# Reading the interface of a minibinder against a Eubacteriales regulator

The starting design is a 93-residue minibinder that lays a four-stranded sheet against a largely helical patch on a predicted transcriptional regulator from Eubacteriales. All structures and outcomes here are computed, so any statement about binding is a prediction and not a measurement.

Target, possibly a single domain of the protein: MIKYDRFWVTMKERGITQYDLYEHYEITRSLLDRLRKNKNIEIFTIDRLCSILHCDIEDIVEHIPDPDEMNNNPKEISEKNSSSSENKKNSL

Starting binder: QSAMEALAEIIKEKMLELLKELKAAGMEVDSLLVFMEVNGQVFVADFFKNDDGEYVLTLEAPGFIPVATDVDTTEPEEVVEKMAELADELFNQ

Modelled complex:
């Protein structure tokens, strides 16, 4: 699945508000609502967000393996790396 | 933050007044955005109908990740109750 939780953290880190996005960068309120709900977003929209925030795709988008993928593969990979870390959800 | 909480209360009161007047006039709201900047602190409350026809309420303040909730009504008192819940979420992040 695709998650956009990183987008909101990056937005805060860059000092860009939702108001800035729809008043100055032509990002719609509905697009922001889709991002918040982790809905389908066109890749060219991700490109625009990277340009606005001066960041890379991985600062906006995260791929998380679906439970079925974890069942079909040895599922301990995430557990080995789970020492709570780092990644820091609040790395500001 | 105390100043932002006070701004949120002011915005909530004004949104209630506006929504009541629009309802009394028989008008349906597509979007109601309130922007306030006081002492360099910006608070934005945004109540809008998205592309799927659903109402969304958002709150935004400096130093916080914006919060939002779906709102399945345009009744003024109910929208403002949702705003109060959302303000609590924002300031207890």

The binder's Leu33, Phe35 and Val44 gather around target Tyr19, while its Ser31, Asp46 and Phe48 meet target Arg29. Acidic binder side chains reach target Lys37 and Lys39, and a loop lies over target Met11 and Lys12. Each round mutates the best binder so far, called the parent sequence, and is compared with it.

## Round 1: Glu54Ala

Glu54, on the binder's third strand, forms a salt bridge with target Lys37. With alanine there, the design ranks about level, and the parent sequence stays. Ala54 makes no lasting contact, so the bridge seems dispensable, perhaps because binder Asp70 also pairs with that lysine.

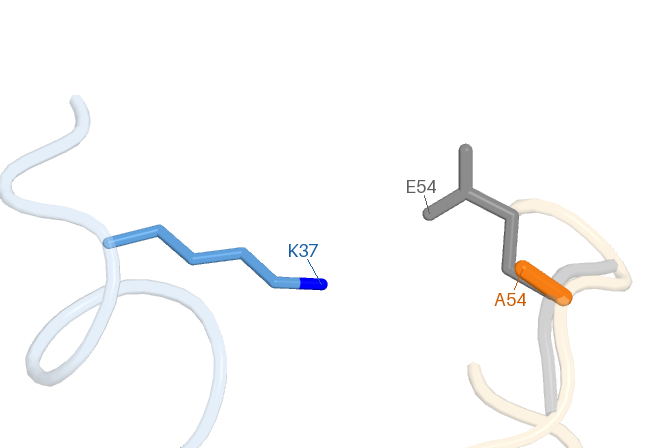
Glu54Ala beside target Lys37, with the old side chain in gray, the new one in orange and target residues in blue. In every panel, a dashed line is a polar contact in that particular model; the discussion ignores those that don't recur across predictions.

## Round 2: Ser31Glu

Ser31, on the first strand, hydrogen bonds to target Arg29. The mutation is expected to enhance affinity and enters the parent sequence. Glu31 forms a salt bridge with Arg29, and the binder shifts on the target. A longer side chain may engage the arginine better, though charge, reach and repositioning cannot be separated here.

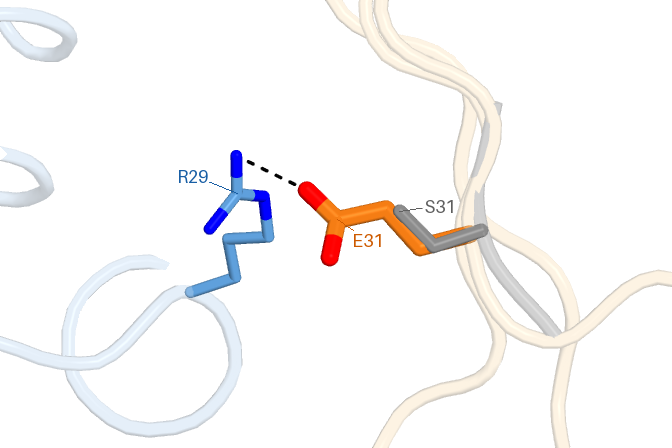
Ser31Glu with target Arg29.

## Round 3: Asn50Gln

Asn50, on the second strand, hydrogen bonds to target Asp33. The glutamine variant ranks lower and is dropped. Gln50 only grazes target Asp33 and Lys37, the pose moves, and binder Asp51 loses its hydrogen bonds and packing with target Ser30. One extra methylene apparently misplaces the amide and unsettles the adjoining loop.

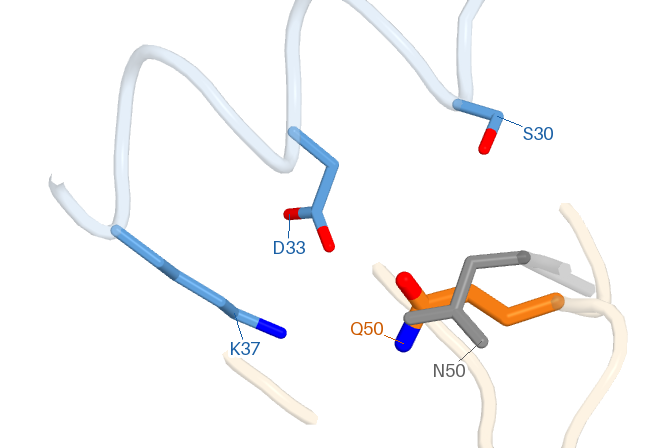
Asn50Gln with target Ser30, Asp33 and Lys37.

## Round 4: Glu31Leu/Phe48Met/Val56Ala

Glu31 pairs with target Arg29, Phe48 packs against the same arginine, and Val56 lightly brushes target Asp33 and Lys37. Together, these mutations are expected to reduce affinity sharply, and none is kept. The complex cannot be modelled with confidence, so there are no new contacts to interpret. Altering two partners of Arg29 at once may be too much, but no single mutation can be blamed.

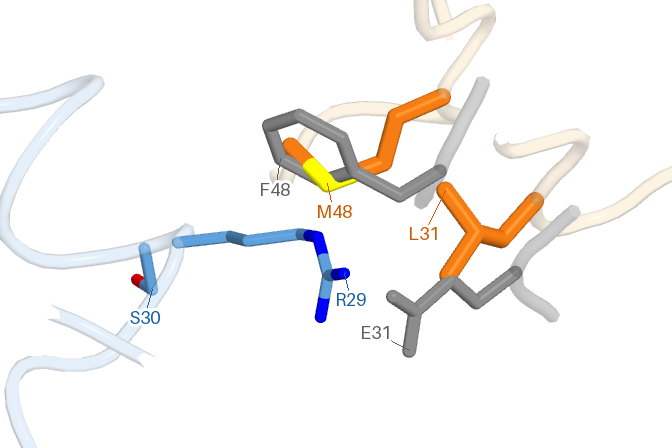
Glu31Leu and Phe48Met with target Arg29 and Ser30.

## Round 5: Phe35Leu

Phe35, on the first strand, rests against target Tyr19. Leucine ranks higher and is carried forward. It still packs against Tyr19, with the binder in a shifted position. The contact evidently does not need an aromatic ring, and the smaller hydrophobe may let the sheet settle more comfortably.

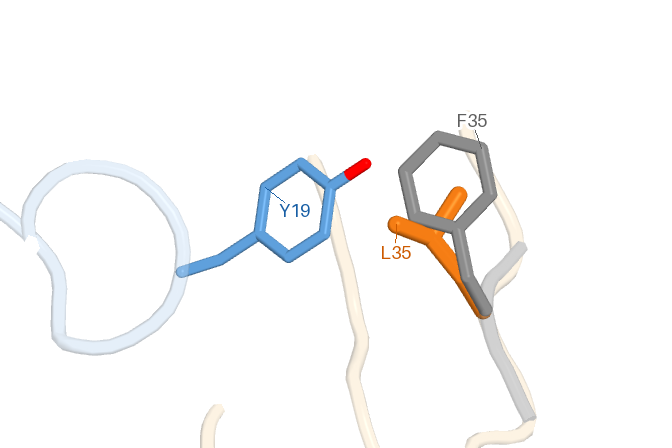
Phe35Leu with target Tyr19.

## Round 6: Glu54Leu

This round replaces Glu54, the salt-bridge partner of target Lys37, with a larger hydrophobe than in round 1. Predicted affinity is essentially unchanged, so glutamate stays. Leu54 finds no stable partner on the target, again suggesting that this position contributes little.

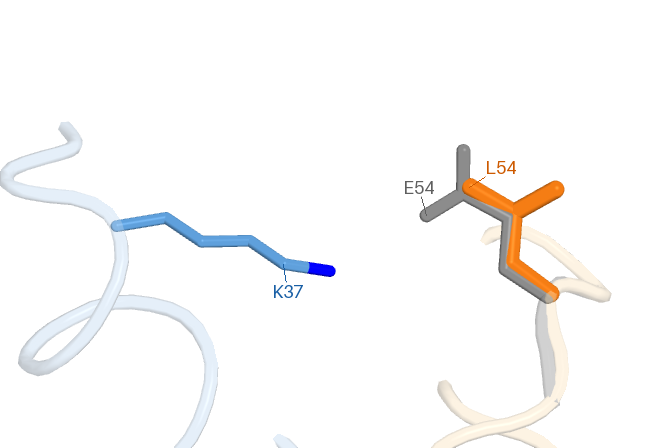
Glu54Leu with target Lys37.

## Round 7: Phe48Asn

Phe48 lies against target Arg29 from the second strand. Asparagine ranks far lower and is discarded. Asn48 still touches the arginine, but binder Asp46 no longer packs against it, and binder Val56 comes away from target Asp33. A broad aromatic face suits arginine's flat, charged head, and a small amide probably cannot support the surrounding contacts as well.

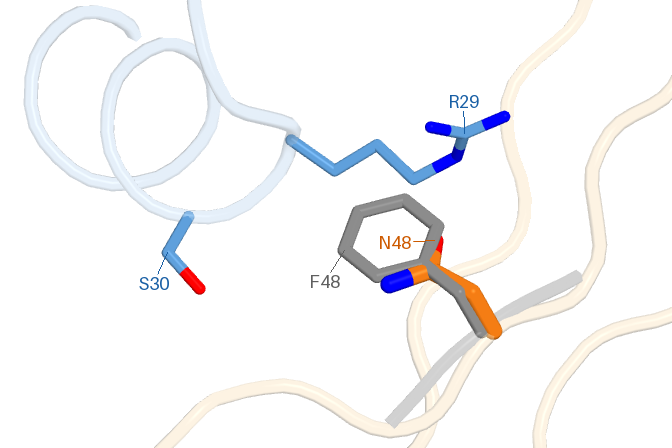
Phe48Asn with target Arg29 and Ser30.

## Round 8: Lys49Arg

Lys49 is on the second strand but has no persistent contact with the target. The ranking hardly moves, and the parent sequence is retained. Arg49 makes no such contact either, as one might expect when neighboring strand residues point to opposite faces of a sheet.

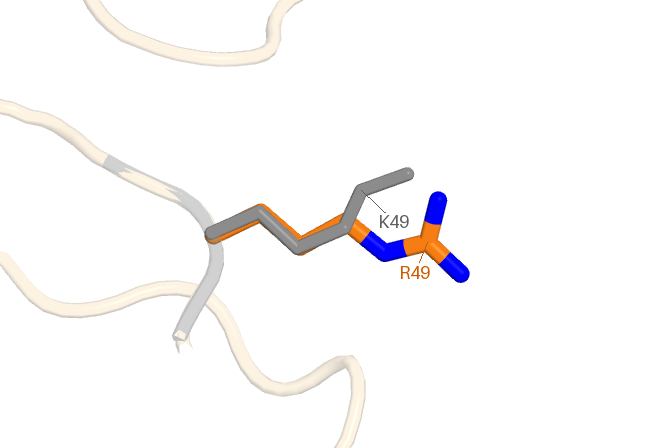
Lys49Arg, with the old binder laid onto the new pose and no target residue close enough to draw.

## Round 9: Asp51Arg/Glu60Phe/Ala68Glu

Asp51, in a loop, hydrogen bonds and packs with target Ser30 and forms a salt bridge with target Arg34. Glu60, on the third strand, packs against target Thr17 and Gln18 and hydrogen bonds to the backbone of target Gln18 and Tyr19. Ala68, on the fourth, touches target Arg36.

The combination ranks much lower and is rejected. No reliable binding pose emerges. Reversing a charge beside Arg34 and removing the backbone hydrogen bonds are both plausible causes, but the individual effects are unknown.

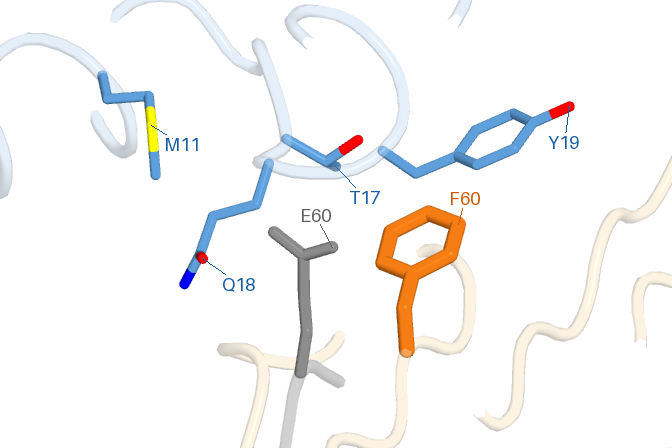
Glu60Phe with target Met11, Thr17, Gln18 and Tyr19.

## Round 10: Glu31Val/Glu60Asp/Pro66Lys

Glu31 now both packs and pairs with target Arg29, Glu60 holds the backbone of target Gln18 and Tyr19, and the loop residue Pro66 touches target Met11 and Gln18. This set is expected to reduce affinity greatly, leaving the parent sequence in place.

Val31 keeps only the packing, Asp60 loses the hydrogen bond to Tyr19, and Lys66 lies against target Trp8 and Gln18. Binder Asp51 also loosens its hold on target Ser30, and binder Val56 leaves target Asp33. Aspartate may be too short at position 60, though this round does not isolate it.

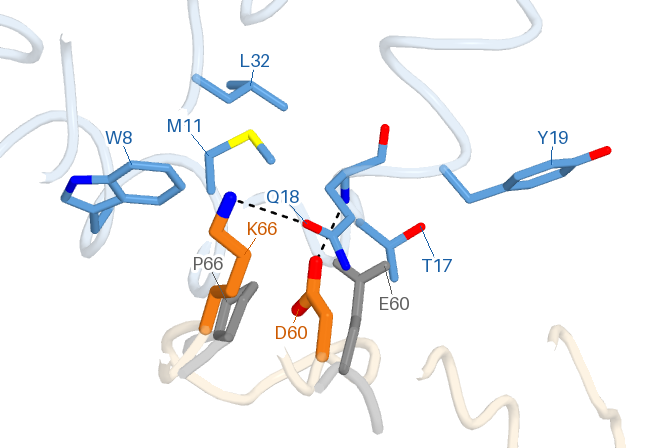
Glu60Asp and Pro66Lys with target Trp8, Met11, Thr17, Gln18, Tyr19 and Leu32.

## Round 11: Leu33Pro

Binder Leu33, on the first strand, packs against target Tyr19. Proline ranks about the same and is not adopted in this round. Pro33 just skims target Arg29, and binder Glu54 comes close to the like-charged target Asp33. Proline often disrupts strands, yet it is tolerated here, perhaps because binder Leu35 and Val44 still cover Tyr19.

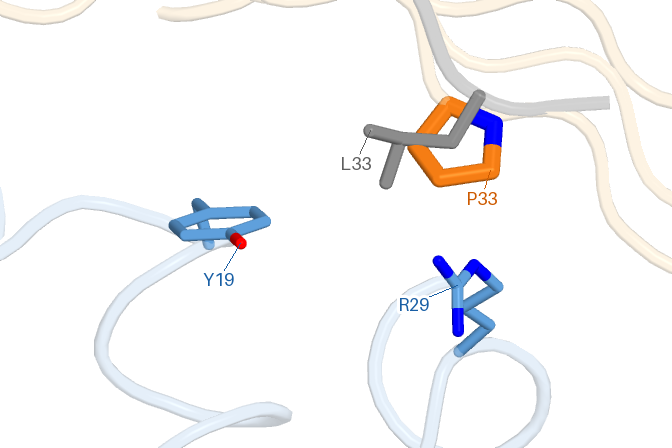
Leu33Pro with target Tyr19 and Arg29.

## Round 12: Ala8Ile/Leu33Pro/Ala84Leu

Ala8 and Ala84 sit in the binder's first and second helices without regular target contacts, while Leu33 touches target Tyr19. The trio is expected to enhance affinity, and all three mutations join the parent sequence.

Ile8 and Leu84 remain off the interface, and Pro33 only brushes target Tyr22 and Arg29. In the binder's loop, Pro62 gains target Thr17, Pro66 trades target Met11 for Trp8, and Ile65 leaves target Val9. Binder Glu54 again approaches target Asp33. Since proline alone was neutral, the gain presumably involves one or both helix mutations, possibly through packing within the binder.

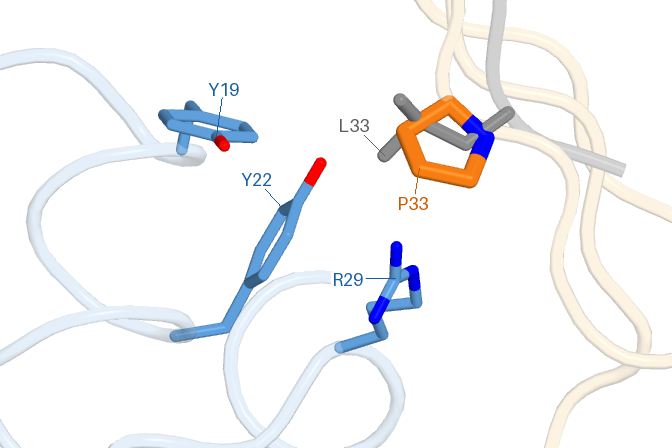
Leu33Pro with target Tyr19, Tyr22 and Arg29.

## Round 13: Glu31Ile

Glu31 offers target Arg29 both packing and a salt bridge. Isoleucine leaves predicted affinity much as it was, so Glu31 remains. Ile31 keeps the packing without the charge. This refines round 2: enough side chain to lie against the arginine may serve as well as an ion pair.

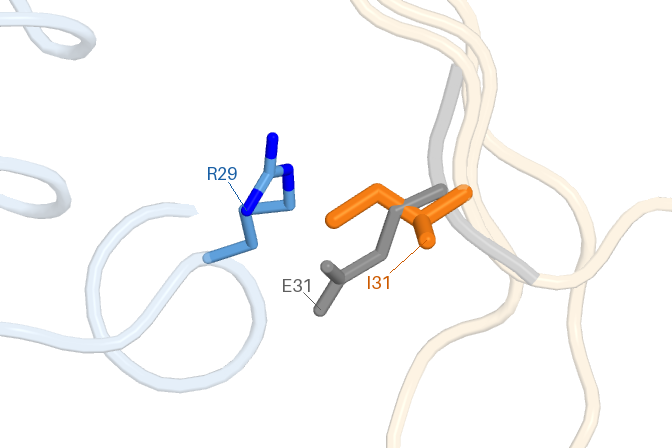
Glu31Ile with target Arg29.

## Round 14: Asp46Ser

Asp46, on the second strand, hydrogen bonds to target Tyr22 and both packs and forms a salt bridge with target Arg29. Serine ranks far below the parent sequence and is set aside. Ser46 manages only a hydrogen bond to Arg29, and binder Ile65 loses target Trp8. A short, neutral hydroxyl seems a poor substitute for a carboxylate that links both target residues.

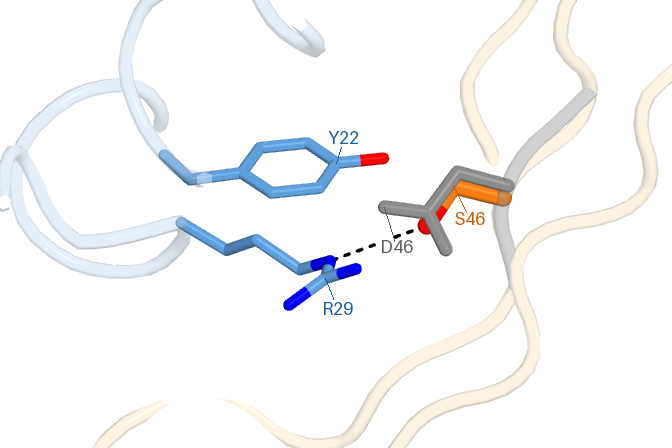
Asp46Ser with target Tyr22 and Arg29.

## Round 15: Glu60Ala

Glu60 rests on target Thr17 and Gln18 while hydrogen bonding to the backbone of target Gln18 and Tyr19. Truncating it is expected to reduce affinity, so glutamate is kept.

Ala60 has no consistent target contact. Binder Asp46 loses its bond to target Tyr22, and binder Pro62 leaves target Thr17. New contacts from binder Thr58, Ile65 and Pro66 to target Gln18, Val9 and Met11, respectively, do not compensate. The carboxylate probably anchors this region by accepting hydrogen bonds from exposed backbone NH groups.

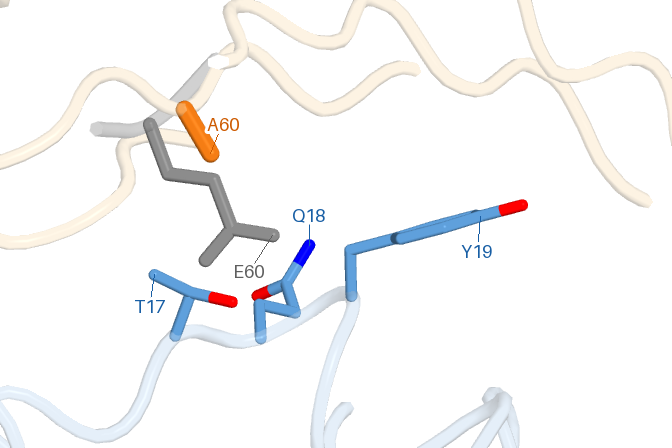
Glu60Ala with target Thr17, Gln18 and Tyr19.

## Round 16: Asp46Asn

Here Asp46, which links target Tyr22 and Arg29, becomes an amide of nearly the same shape. A steep drop in ranking follows, and the mutation goes no further. Asn46 keeps the Tyr22 hydrogen bond but loses Arg29, while the binder's loop slips from target Thr17 and Trp8 toward Met11. With size barely altered, the missing negative charge is the likeliest cause.

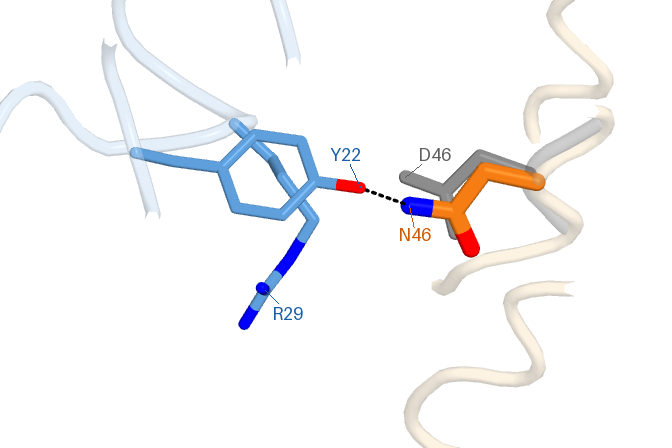
Asp46Asn with target Tyr22 and Arg29, the old binder laid onto the new pose.

## Round 17: Phe64Tyr

Phe64, in the loop, makes only glancing contact with target Lys12. Tyrosine ranks lower and is not retained. Its contact is just as faint, and binder Gly63 gains a backbone hydrogen bond to Lys12. Binder Pro62 leaves target Thr17, and Pro66 moves from target Trp8 to Met11. The loop's seating may matter, but the contacts do not explain why a hydroxyl changes it.

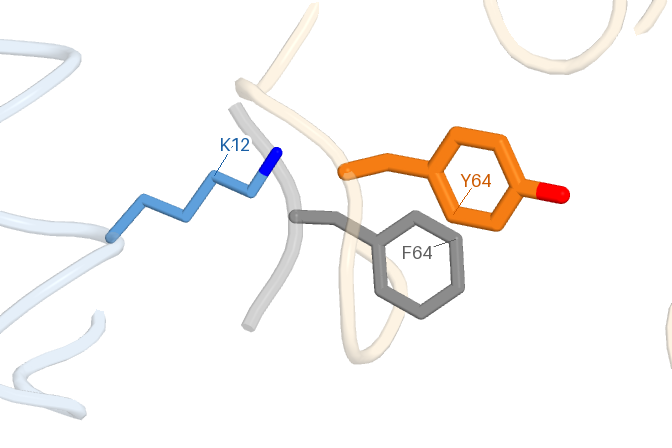
Phe64Tyr with target Lys12.

## Round 18: Asp46Tyr

This mutation puts an aromatic ring in place of Asp46, the partner of target Tyr22 and Arg29. It is expected to reduce affinity severely, and aspartate stays. Tyr46 packs against both residues and hydrogen bonds to Arg29, while the binder's loop again exchanges target Thr17 and Trp8 for Met11. Added bulk apparently cannot replace the salt bridge, which serine and asparagine also lacked.

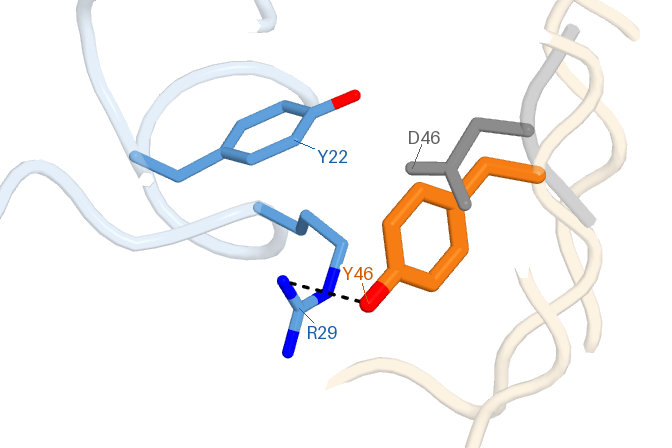
Asp46Tyr with target Tyr22 and Arg29.

## Round 19: Ile10Leu

Ile10, in the binder's first helix, has no sustained contact with the target. The two designs rank about equally, and the parent sequence stands. Leu10 also stays off the interface. Binder Asp52 loses its salt bridge with target Lys39, which suggests that this pairing matters little.

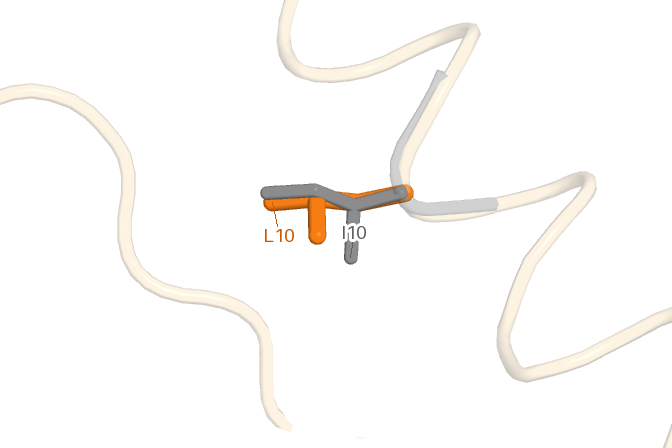
Ile10Leu, with no target residue close enough to draw.

## The best design and what the predictions favor

The best design is the one from round 12, carrying Ala8Ile/Ser31Glu/Leu33Pro/Phe35Leu/Ala84Leu. It ranks far higher than the start, and its interface is modelled with confidence.

Final binder: QSAMEALIEIIKEKMLELLKELKAAGMEVDELPVLMEVNGQVFVADFFKNDDGEYVLTLEAPGFIPVATDVDTTEPEEVVEKMLELADELFNQ

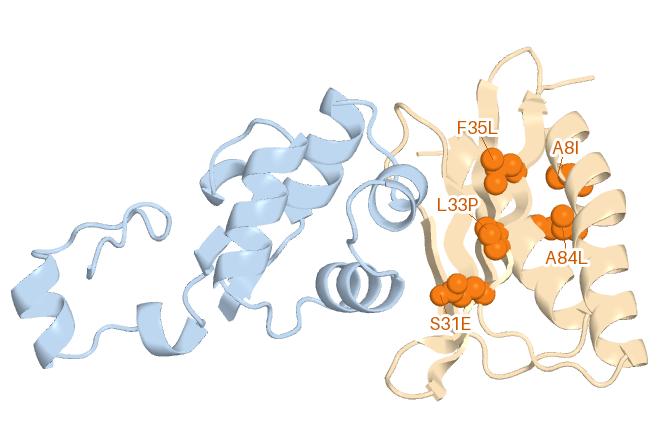
The final complex, with the target in pale blue, the binder in pale orange and side chains that differ from the start as orange spheres.

The predictions favor a binder built around target Arg29. That means aspartate at binder position 46, pairing with the arginine and hydrogen bonding to target Tyr22, and the broad ring of Phe48 alongside. Position 31 is more permissive, accepting glutamate or isoleucine.

Elsewhere, they favor binder Glu60 against the backbone of target Gln18 and Tyr19, leucine over phenylalanine at binder position 35 against Tyr19, and the short amide of binder Asn50 against target Asp33. Larger hydrophobes in the binder's helices may help indirectly, although they were tested only in combination. The salt bridges from binder Glu54 and Asp52 look optional.

The changes to avoid, on these predictions, are neutralizing Asp46, swapping Phe48 for a small polar residue, truncating Glu60, lengthening Asn50 and adding a hydroxyl to Phe64.